Our target is a response regulator receiver from Bacteroidota.

The target sequence: MRNLKNLLVDDDEISLMLSEMMFEKDSFFEEPKKFLDGTYALEYLKQDYSDDKTYAIILDINMPLMNGWEFLESIEPFVSAQNTYVFMLSSSSDQSDIEKSNTIDLVKGYFTKPLQTEHLNKIQELINK

The starting nanobody, numbered sequentially along the chain: QVQLVESGGGLVQAGGSLRLSCAASGITLSSYAMGWYRQAPGKERELVAGISRSGSQTYYADSVKGRFTISRDNAKNTVYLQMNSLKPEDTAVYYCAAYAVTGGRPRYWGQGTQVTVSS

This is the structural model for those sequences.
């Protein structure tokens, strides 16, 4: 049994709609919560975070005000890599971003937009271990 | 009470055109990103076109690019799908959907309108 919380954090409305649609097609994932701004997602996590829940966070890198890296820095003090799975979602496969993501325990994968079924399958495999 | 009502479907010959409309009541569409979906018999529902709240960003499935155009008129609380150069494989029930841009729900669906393209 799993109390899985799916968060989509991206400043692009179309990207959020496309990502939400992929989650809707998959019977494993519950309805995600969508955030256009990392600061709103941060406030949500501050209030909702619990060690007995599992979090899958699909996180855009390039966002105004609080980019994906700044978001990661902001949650790191209070979330655990044991129950929090971050997946970076980017428009391109920038090698420096990929290398940076590999140094962060919370980050479990790096995907290129758009979110696809194969990405959801990888997320499910990691969470179900 | 929220309603999305599609209209403009029907029977059309291949190569023809149709314009679908999605009129909303009970919500203000300018607060929602909108999508047009279709579902053919025995197939899963697919997103064919999407449009941001302001209309500044759009999306089209590869199968319809260059033939379909999504647009919105927020003053009329309506979203449109112009479908040109129709093919028999475009035959489906077409649905409009309104997506809350943030949070989870609400999400709203229309009841659908049938589009049939004969060869």

Every structure and every verdict on binding here comes from computation, not measurement.

## Variant 1: positions 52 and 103

We begin with two replacements in the nanobody, Ser52 to His and Gly103 to Gln, and predicted affinity turns out far lower. In the starting design, Ser52 of CDR2 rests against the target's Glu13, while Gly103 of CDR3 makes a backbone-to-backbone hydrogen bond with the target's Lys34. The variant has no reliable pose. Crowding is plausible, but we can't say which replacement is responsible.

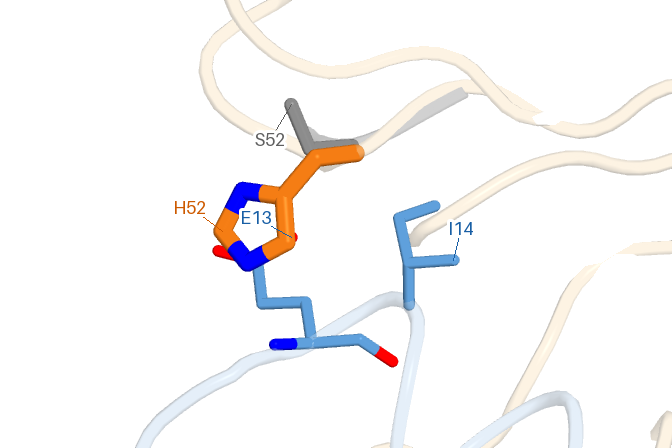
Ser52 to His near the target's Glu13 and Ile14, overlaid on the earlier pose, with the old side chain gray, the new one orange and target residues blue. Each close-up shows one of several predicted models, with close polar atoms joined by dashes; the text goes by what most predictions agree on, which may be fewer bonds.

## Variant 2: positions 103 and 105

Carrying Gly103 to Trp and Arg105 to Lys, the nanobody is probably a much weaker binder than the current lead, still our starting design. Arg105 offers the target's Glu31 a salt bridge and a backbone hydrogen bond. Lysine keeps the charge, while tryptophan adds great bulk beside the target's strand. With no trustworthy pose, though, the cause stays open.

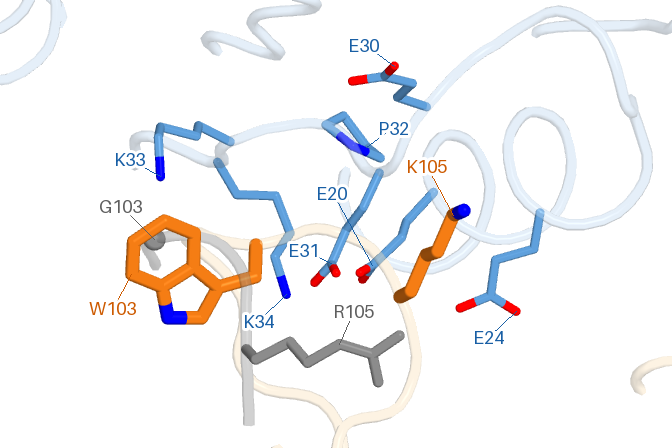
Gly103 to Trp and Arg105 to Lys, overlaid on the earlier pose near the target's Glu20, Glu24 and Glu30 through Lys34.

## Variant 3: positions 99 and 104

Once Tyr99 to His and Gly104 to Thr are introduced in CDR3, the nanobody becomes a far tighter binder in the prediction. Histidine lies against the target's Met17, just as tyrosine did. Gly104 only grazes the target, whereas threonine packs against its Glu31 and Lys33. The binder's Gln57 also gains a hydrogen bond to the target's Glu13 backbone. Filling empty space may help, but the credit belongs to the pair. Both go forward as the current lead.

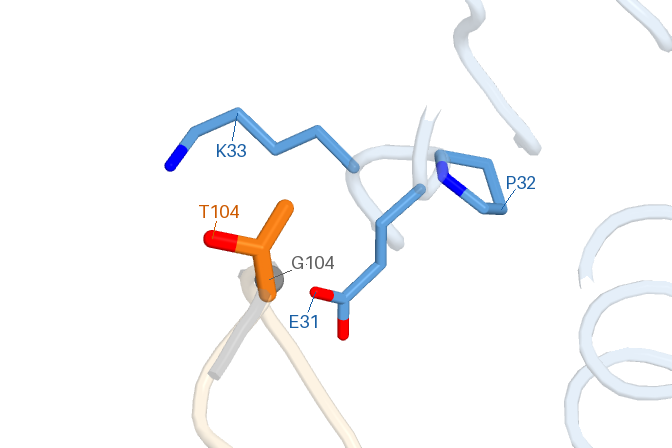
Gly104 to Thr beside the target's Glu31, Pro32 and Lys33.

## Variant 4: positions 59 and 105

With Tyr59 to Trp and Arg105 to His, the modelled nanobody appears to bind about as tightly. Either ring at CDR2 position 59 covers the target's hydrophobic Ile14 and Leu18. Arg105 now only brushes the target's Glu31, while histidine hydrogen-bonds with both Glu20 and Glu31. However, the binder's Gln57 loses its hydrogen bond. Gains and losses may cancel, and we keep the current lead.

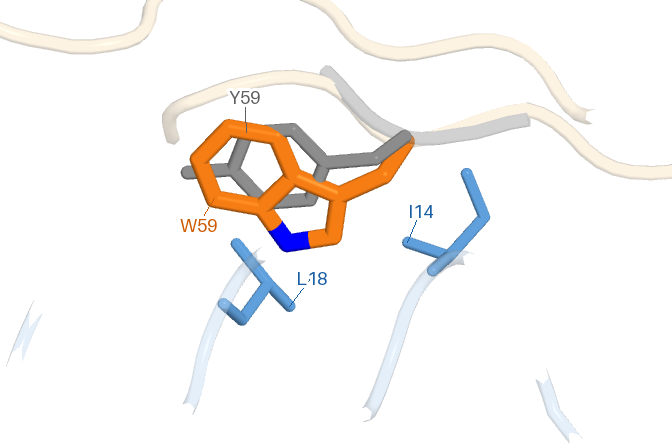
Tyr59 to Trp beside the target's Ile14 and Leu18.

## Variant 5: position 52

The nanobody with Ser52 to Leu should, by prediction, bind far less avidly than the current lead. No dependable pose emerges, and this time a single replacement is responsible. Serine is small and polar, and sits against the target's Glu13. I infer that this spot has little room for a larger side chain, which would fit the histidine variant too.

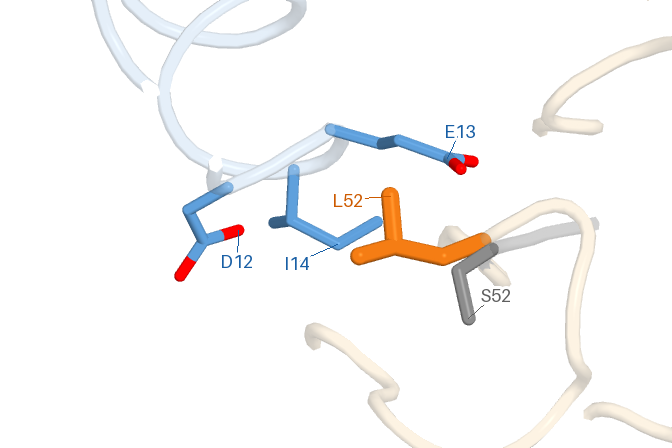
Ser52 to Leu, overlaid on the earlier pose near the target's Asp12, Glu13 and Ile14.

## Variant 6: position 107

Arg107 to Tyr is predicted to roughly preserve affinity. This CDR3 arginine forms salt bridges with Glu20 and Glu24 on the target's helix. Tyrosine hydrogen-bonds to both and packs against them and neighboring Met21. That methionine also gains the binder's His99 as a partner and loses framework Leu47. Apparently hydrogen bonding plus packing can substitute for charge here. The current lead keeps arginine.

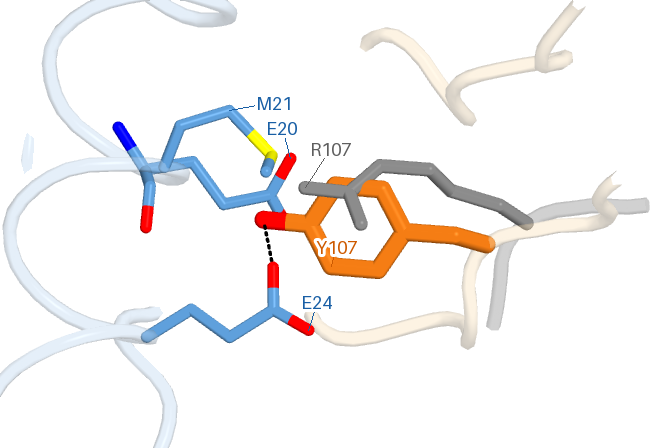
Arg107 to Tyr beside the target's Glu20, Met21 and Glu24.

## Variant 7: position 53

Following Arg53 to Trp, computed affinity turns out far lower. This CDR2 arginine holds the target's Glu13 through packing, a salt bridge and a backbone hydrogen bond. Tryptophan cannot supply the positive charge, and the variant finds no convincing pose. So this arginine looks like an anchor, far harder to replace than Arg107.

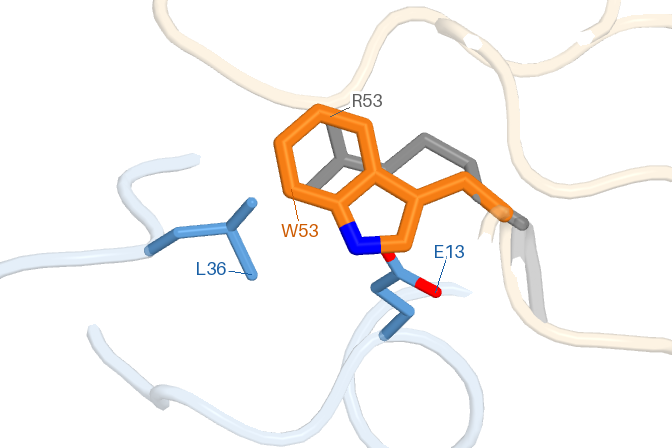
Arg53 to Trp, with the target's Glu13 and Leu36.

## Variant 8: positions 50 and 57

Carrying Gly50 to Met and Gln57 to Lys in CDR2, the nanobody is expected to be a much weaker binder. Methionine packs against the target's Ile14 and Met17, where glycine hardly reached. Lysine trades glutamine's hydrogen bond to the target's Glu13 backbone for a salt bridge with Asp12, and the binder's Arg105 gains one with the target's Glu24. These contacts look attractive, and they don't explain the large drop.

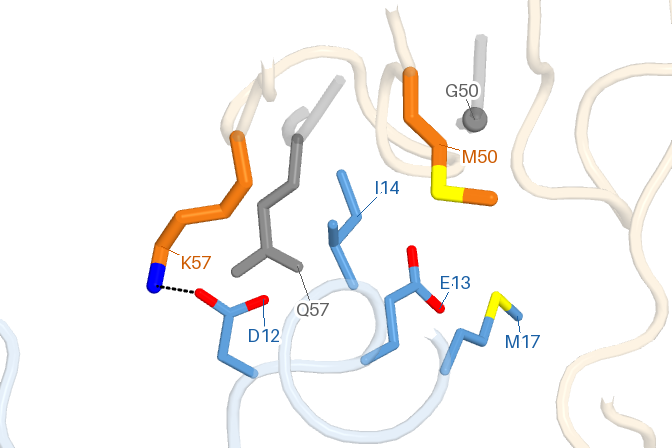
Gly50 to Met and Gln57 to Lys, with the target's Asp12, Glu13, Ile14 and Met17.

## Variant 9: positions 59 and 103

Once Tyr59 to Trp and Gly103 to Gln are introduced, the nanobody becomes a weaker predicted binder. Tryptophan still covers the target's Ile14 and Leu18, and glutamine keeps the backbone pairing with its Lys34, so the contacts offer no explanation. Since Trp59 appeared in a neutral variant earlier, I suspect the loop prefers glycine's flexibility at 103, but neither replacement is tested alone.

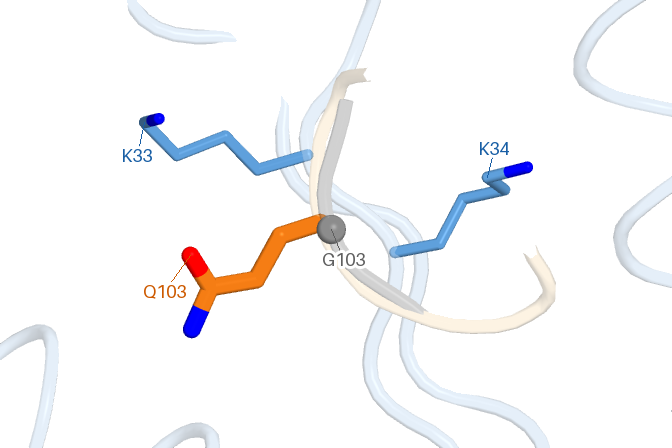
Gly103 to Gln beside the target's Lys33 and Lys34.

## Variant 10: position 106

With Pro106 to Leu, the nanobody appears to bind more tightly in the model. Neither residue makes lasting contact with the target. Yet the neighboring Arg105 now packs against the target's Glu20 and Glu24, and the binder's Gln57 against the target's Asp12. Perhaps removing proline's backbone constraint lets CDR3 settle more comfortably. Leu106 joins the current lead.

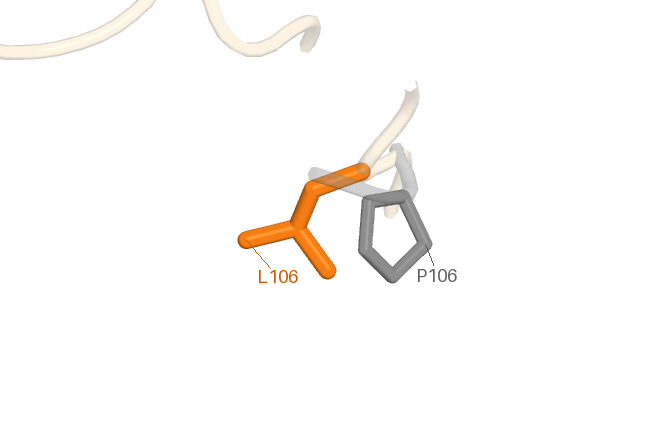
Pro106 to Leu, with no target residue close enough to be drawn.

## Variant 11: positions 52 and 53

The nanobody with Ser52 to Arg and Arg53 to Trp should bind far less avidly, according to the prediction. Both original residues contact the target's Glu13, and the variant cannot be placed with confidence. Supplying arginine one position earlier evidently doesn't make up for losing it at 53, perhaps because 52 lacks the room.

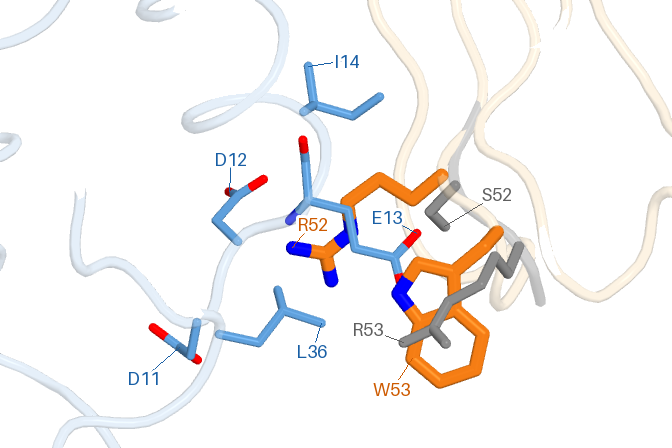
Ser52 to Arg and Arg53 to Trp, overlaid on the earlier pose near the target's Asp11 through Ile14 and Leu36.

## Variant 12: positions 33 and 53

Ala33 to Asn with Arg53 to Trp is predicted to lower affinity. Here the nanobody adopts a different pose. Ala33 in CDR1 lightly touches the target's Glu13, whereas asparagine skims Ile14, Ser15 and Leu18. Trp53 gives up arginine's hold on Glu13 and only grazes the target's Pro114. That fits the idea that Arg53 helps set the binding orientation.

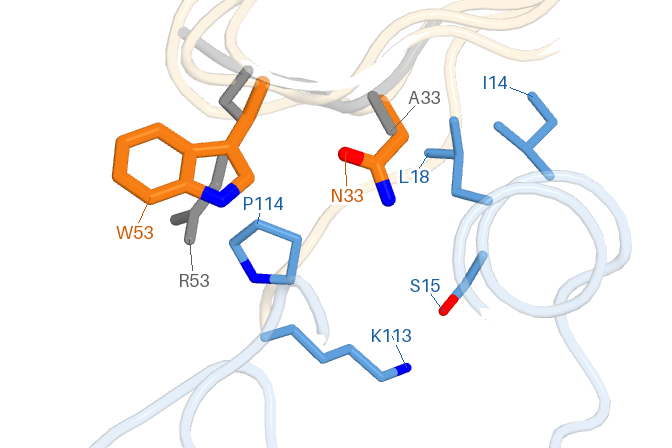
Ala33 to Asn and Arg53 to Trp, with the old binder overlaid on the new pose near the target's Ile14, Ser15, Leu18, Lys113 and Pro114.

## Variant 13: positions 57 and 104

After Gln57 to Met and Thr104 to Tyr, predicted affinity turns out higher. Methionine keeps the packing on the target's Asp12 but loses the hydrogen bond to Glu13. Thr104 makes only glancing contacts by this stage, while tyrosine lies across the target's Glu31, Pro32 and Lys33 and adds a backbone hydrogen bond with Lys34. Another bond to Lys34 shifts from the binder's Ala100 to Gly103. The ring's broad surface may explain the gain, though we can't separate the replacements. Both enter the current lead.

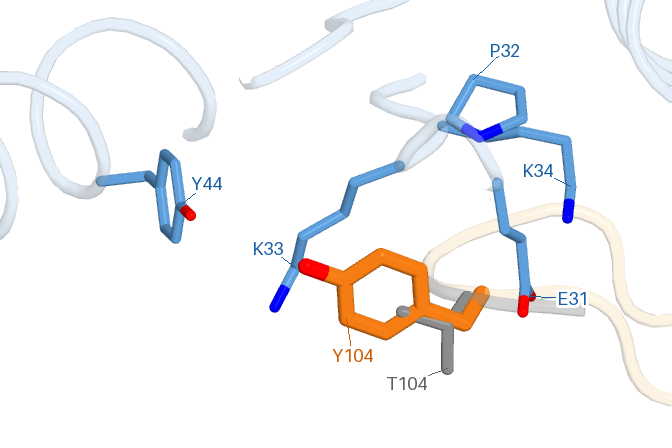
Thr104 to Tyr beside the target's Glu31 through Lys34 and Tyr44.

## Variant 14: positions 53 and 104

Carrying Arg53 to Trp and Tyr104 to Pro, the nanobody is probably a far weaker binder, and no credible pose is predicted. We remove both the salt bridge to the target's Glu13 and the ring covering its Glu31 through Lys33. Proline also lacks a backbone hydrogen-bond donor. But Trp53 is damaging on its own, so we learn little about proline.

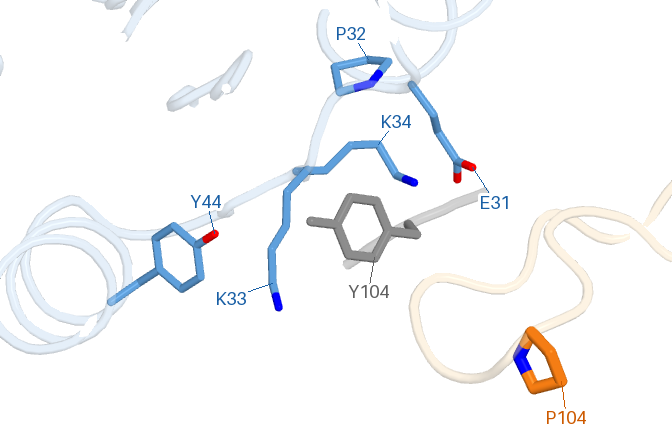
Tyr104 to Pro, overlaid on the earlier pose near the target's Glu31 through Lys34 and Tyr44.

## Variant 15: positions 50 and 101

Once Gly50 to Val and Val101 to Met are introduced, modelled binding becomes weaker. Valine at 50 turns light touches on the target's Ile14 and Met17 into packing. Methionine at 101, in CDR3, stays against the target's Glu13 but swaps Leu36 for Leu16. Leaving Leu36 may cost something, or position 50 may need to stay small, as the Met50 variant also suggests.

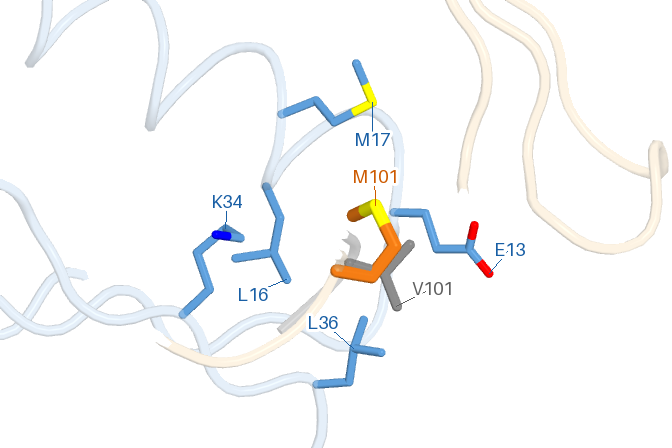
Val101 to Met among the target's Glu13, Leu16, Met17, Lys34 and Leu36.

## Variant 16: positions 102 and 105

With Thr102 to Phe and Arg105 to Asp, the nanobody appears in the model to bind far less tightly. Phenylalanine meets the target's Leu36, as threonine does. Arg105 now has a salt bridge with the target's Glu24 and backbone hydrogen bonds with Glu20 and Glu31; aspartate loses these and brings negative charge near the latter two. The binder's Gly103 and Tyr104 each lose a bond to the target's Lys34, though Ala100 regains one. Repulsion is the likeliest reason, but phenylalanine may contribute.

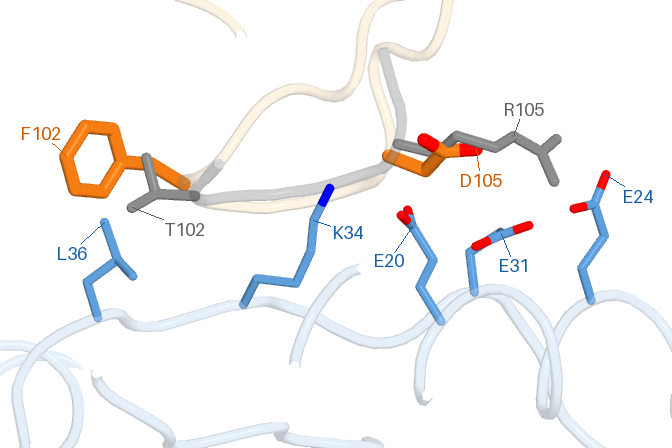
Thr102 to Phe and Arg105 to Asp, with the target's Glu20, Glu24, Glu31, Lys34 and Leu36.

## Variant 17: position 52

The nanobody with Ser52 to Leu, now made in the current lead, is predicted to bind far less avidly. Once more, serine's contact with the target's Glu13 gives way to an unresolved pose. The improvements elsewhere don't seem to make room for leucine.

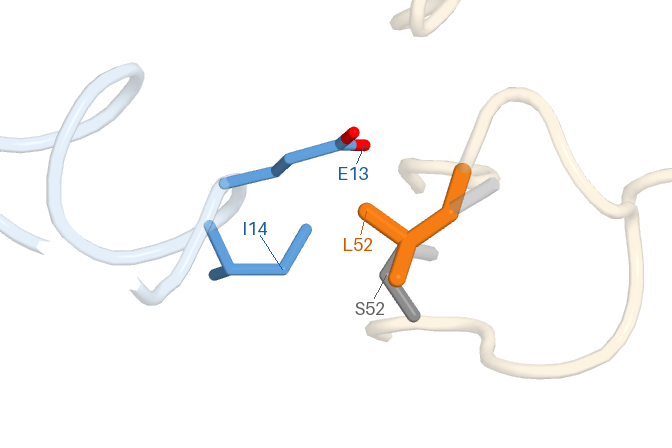
Ser52 to Leu beside the target's Glu13 and Ile14.

## The design and the target

Our best design is variant 13, carrying Met57, His99, Tyr104 and Leu106. Its predicted interface is confident, and its computed binding is far better than at the start.

Its sequence: QVQLVESGGGLVQAGGSLRLSCAASGITLSSYAMGWYRQAPGKERELVAGISRSGSMTYYADSVKGRFTISRDNAKNTVYLQMNSLKPEDTAVYYCAAHAVTGYRLRYWGQGTQVTVSS

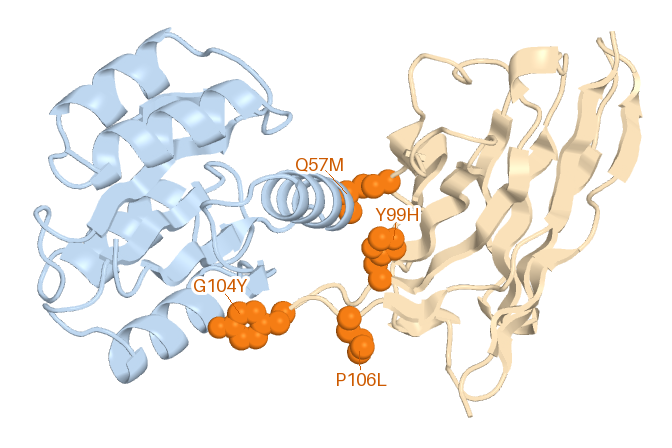
The whole final complex, with the target pale blue, the binder pale orange and side chains that differ from the start as orange spheres.

So what does this target want? At its Glu13, the predictions favor a small serine at binder position 52 and arginine at 53. Along its Glu31 through Lys34, they favor backbone pairing through Gly103 and a broad side chain such as Tyr104, with leucine over proline at 106.

The target's acidic Glu20 and Glu24 suit positive or hydrogen-bonding partners at 105 and 107. Its hydrophobic residues take packing partners: Met17 has the binder's His99, Leu18 has Tyr59, Met21 has framework Tyr37 and Leu47, and Leu36 has Val101 and Thr102.

Above all, the predictions argue against bulk at 52 and tryptophan at 53. Less firmly, because those replacements come in pairs, they discourage negative charge at 105 and larger residues in place of Gly50 or Gly103.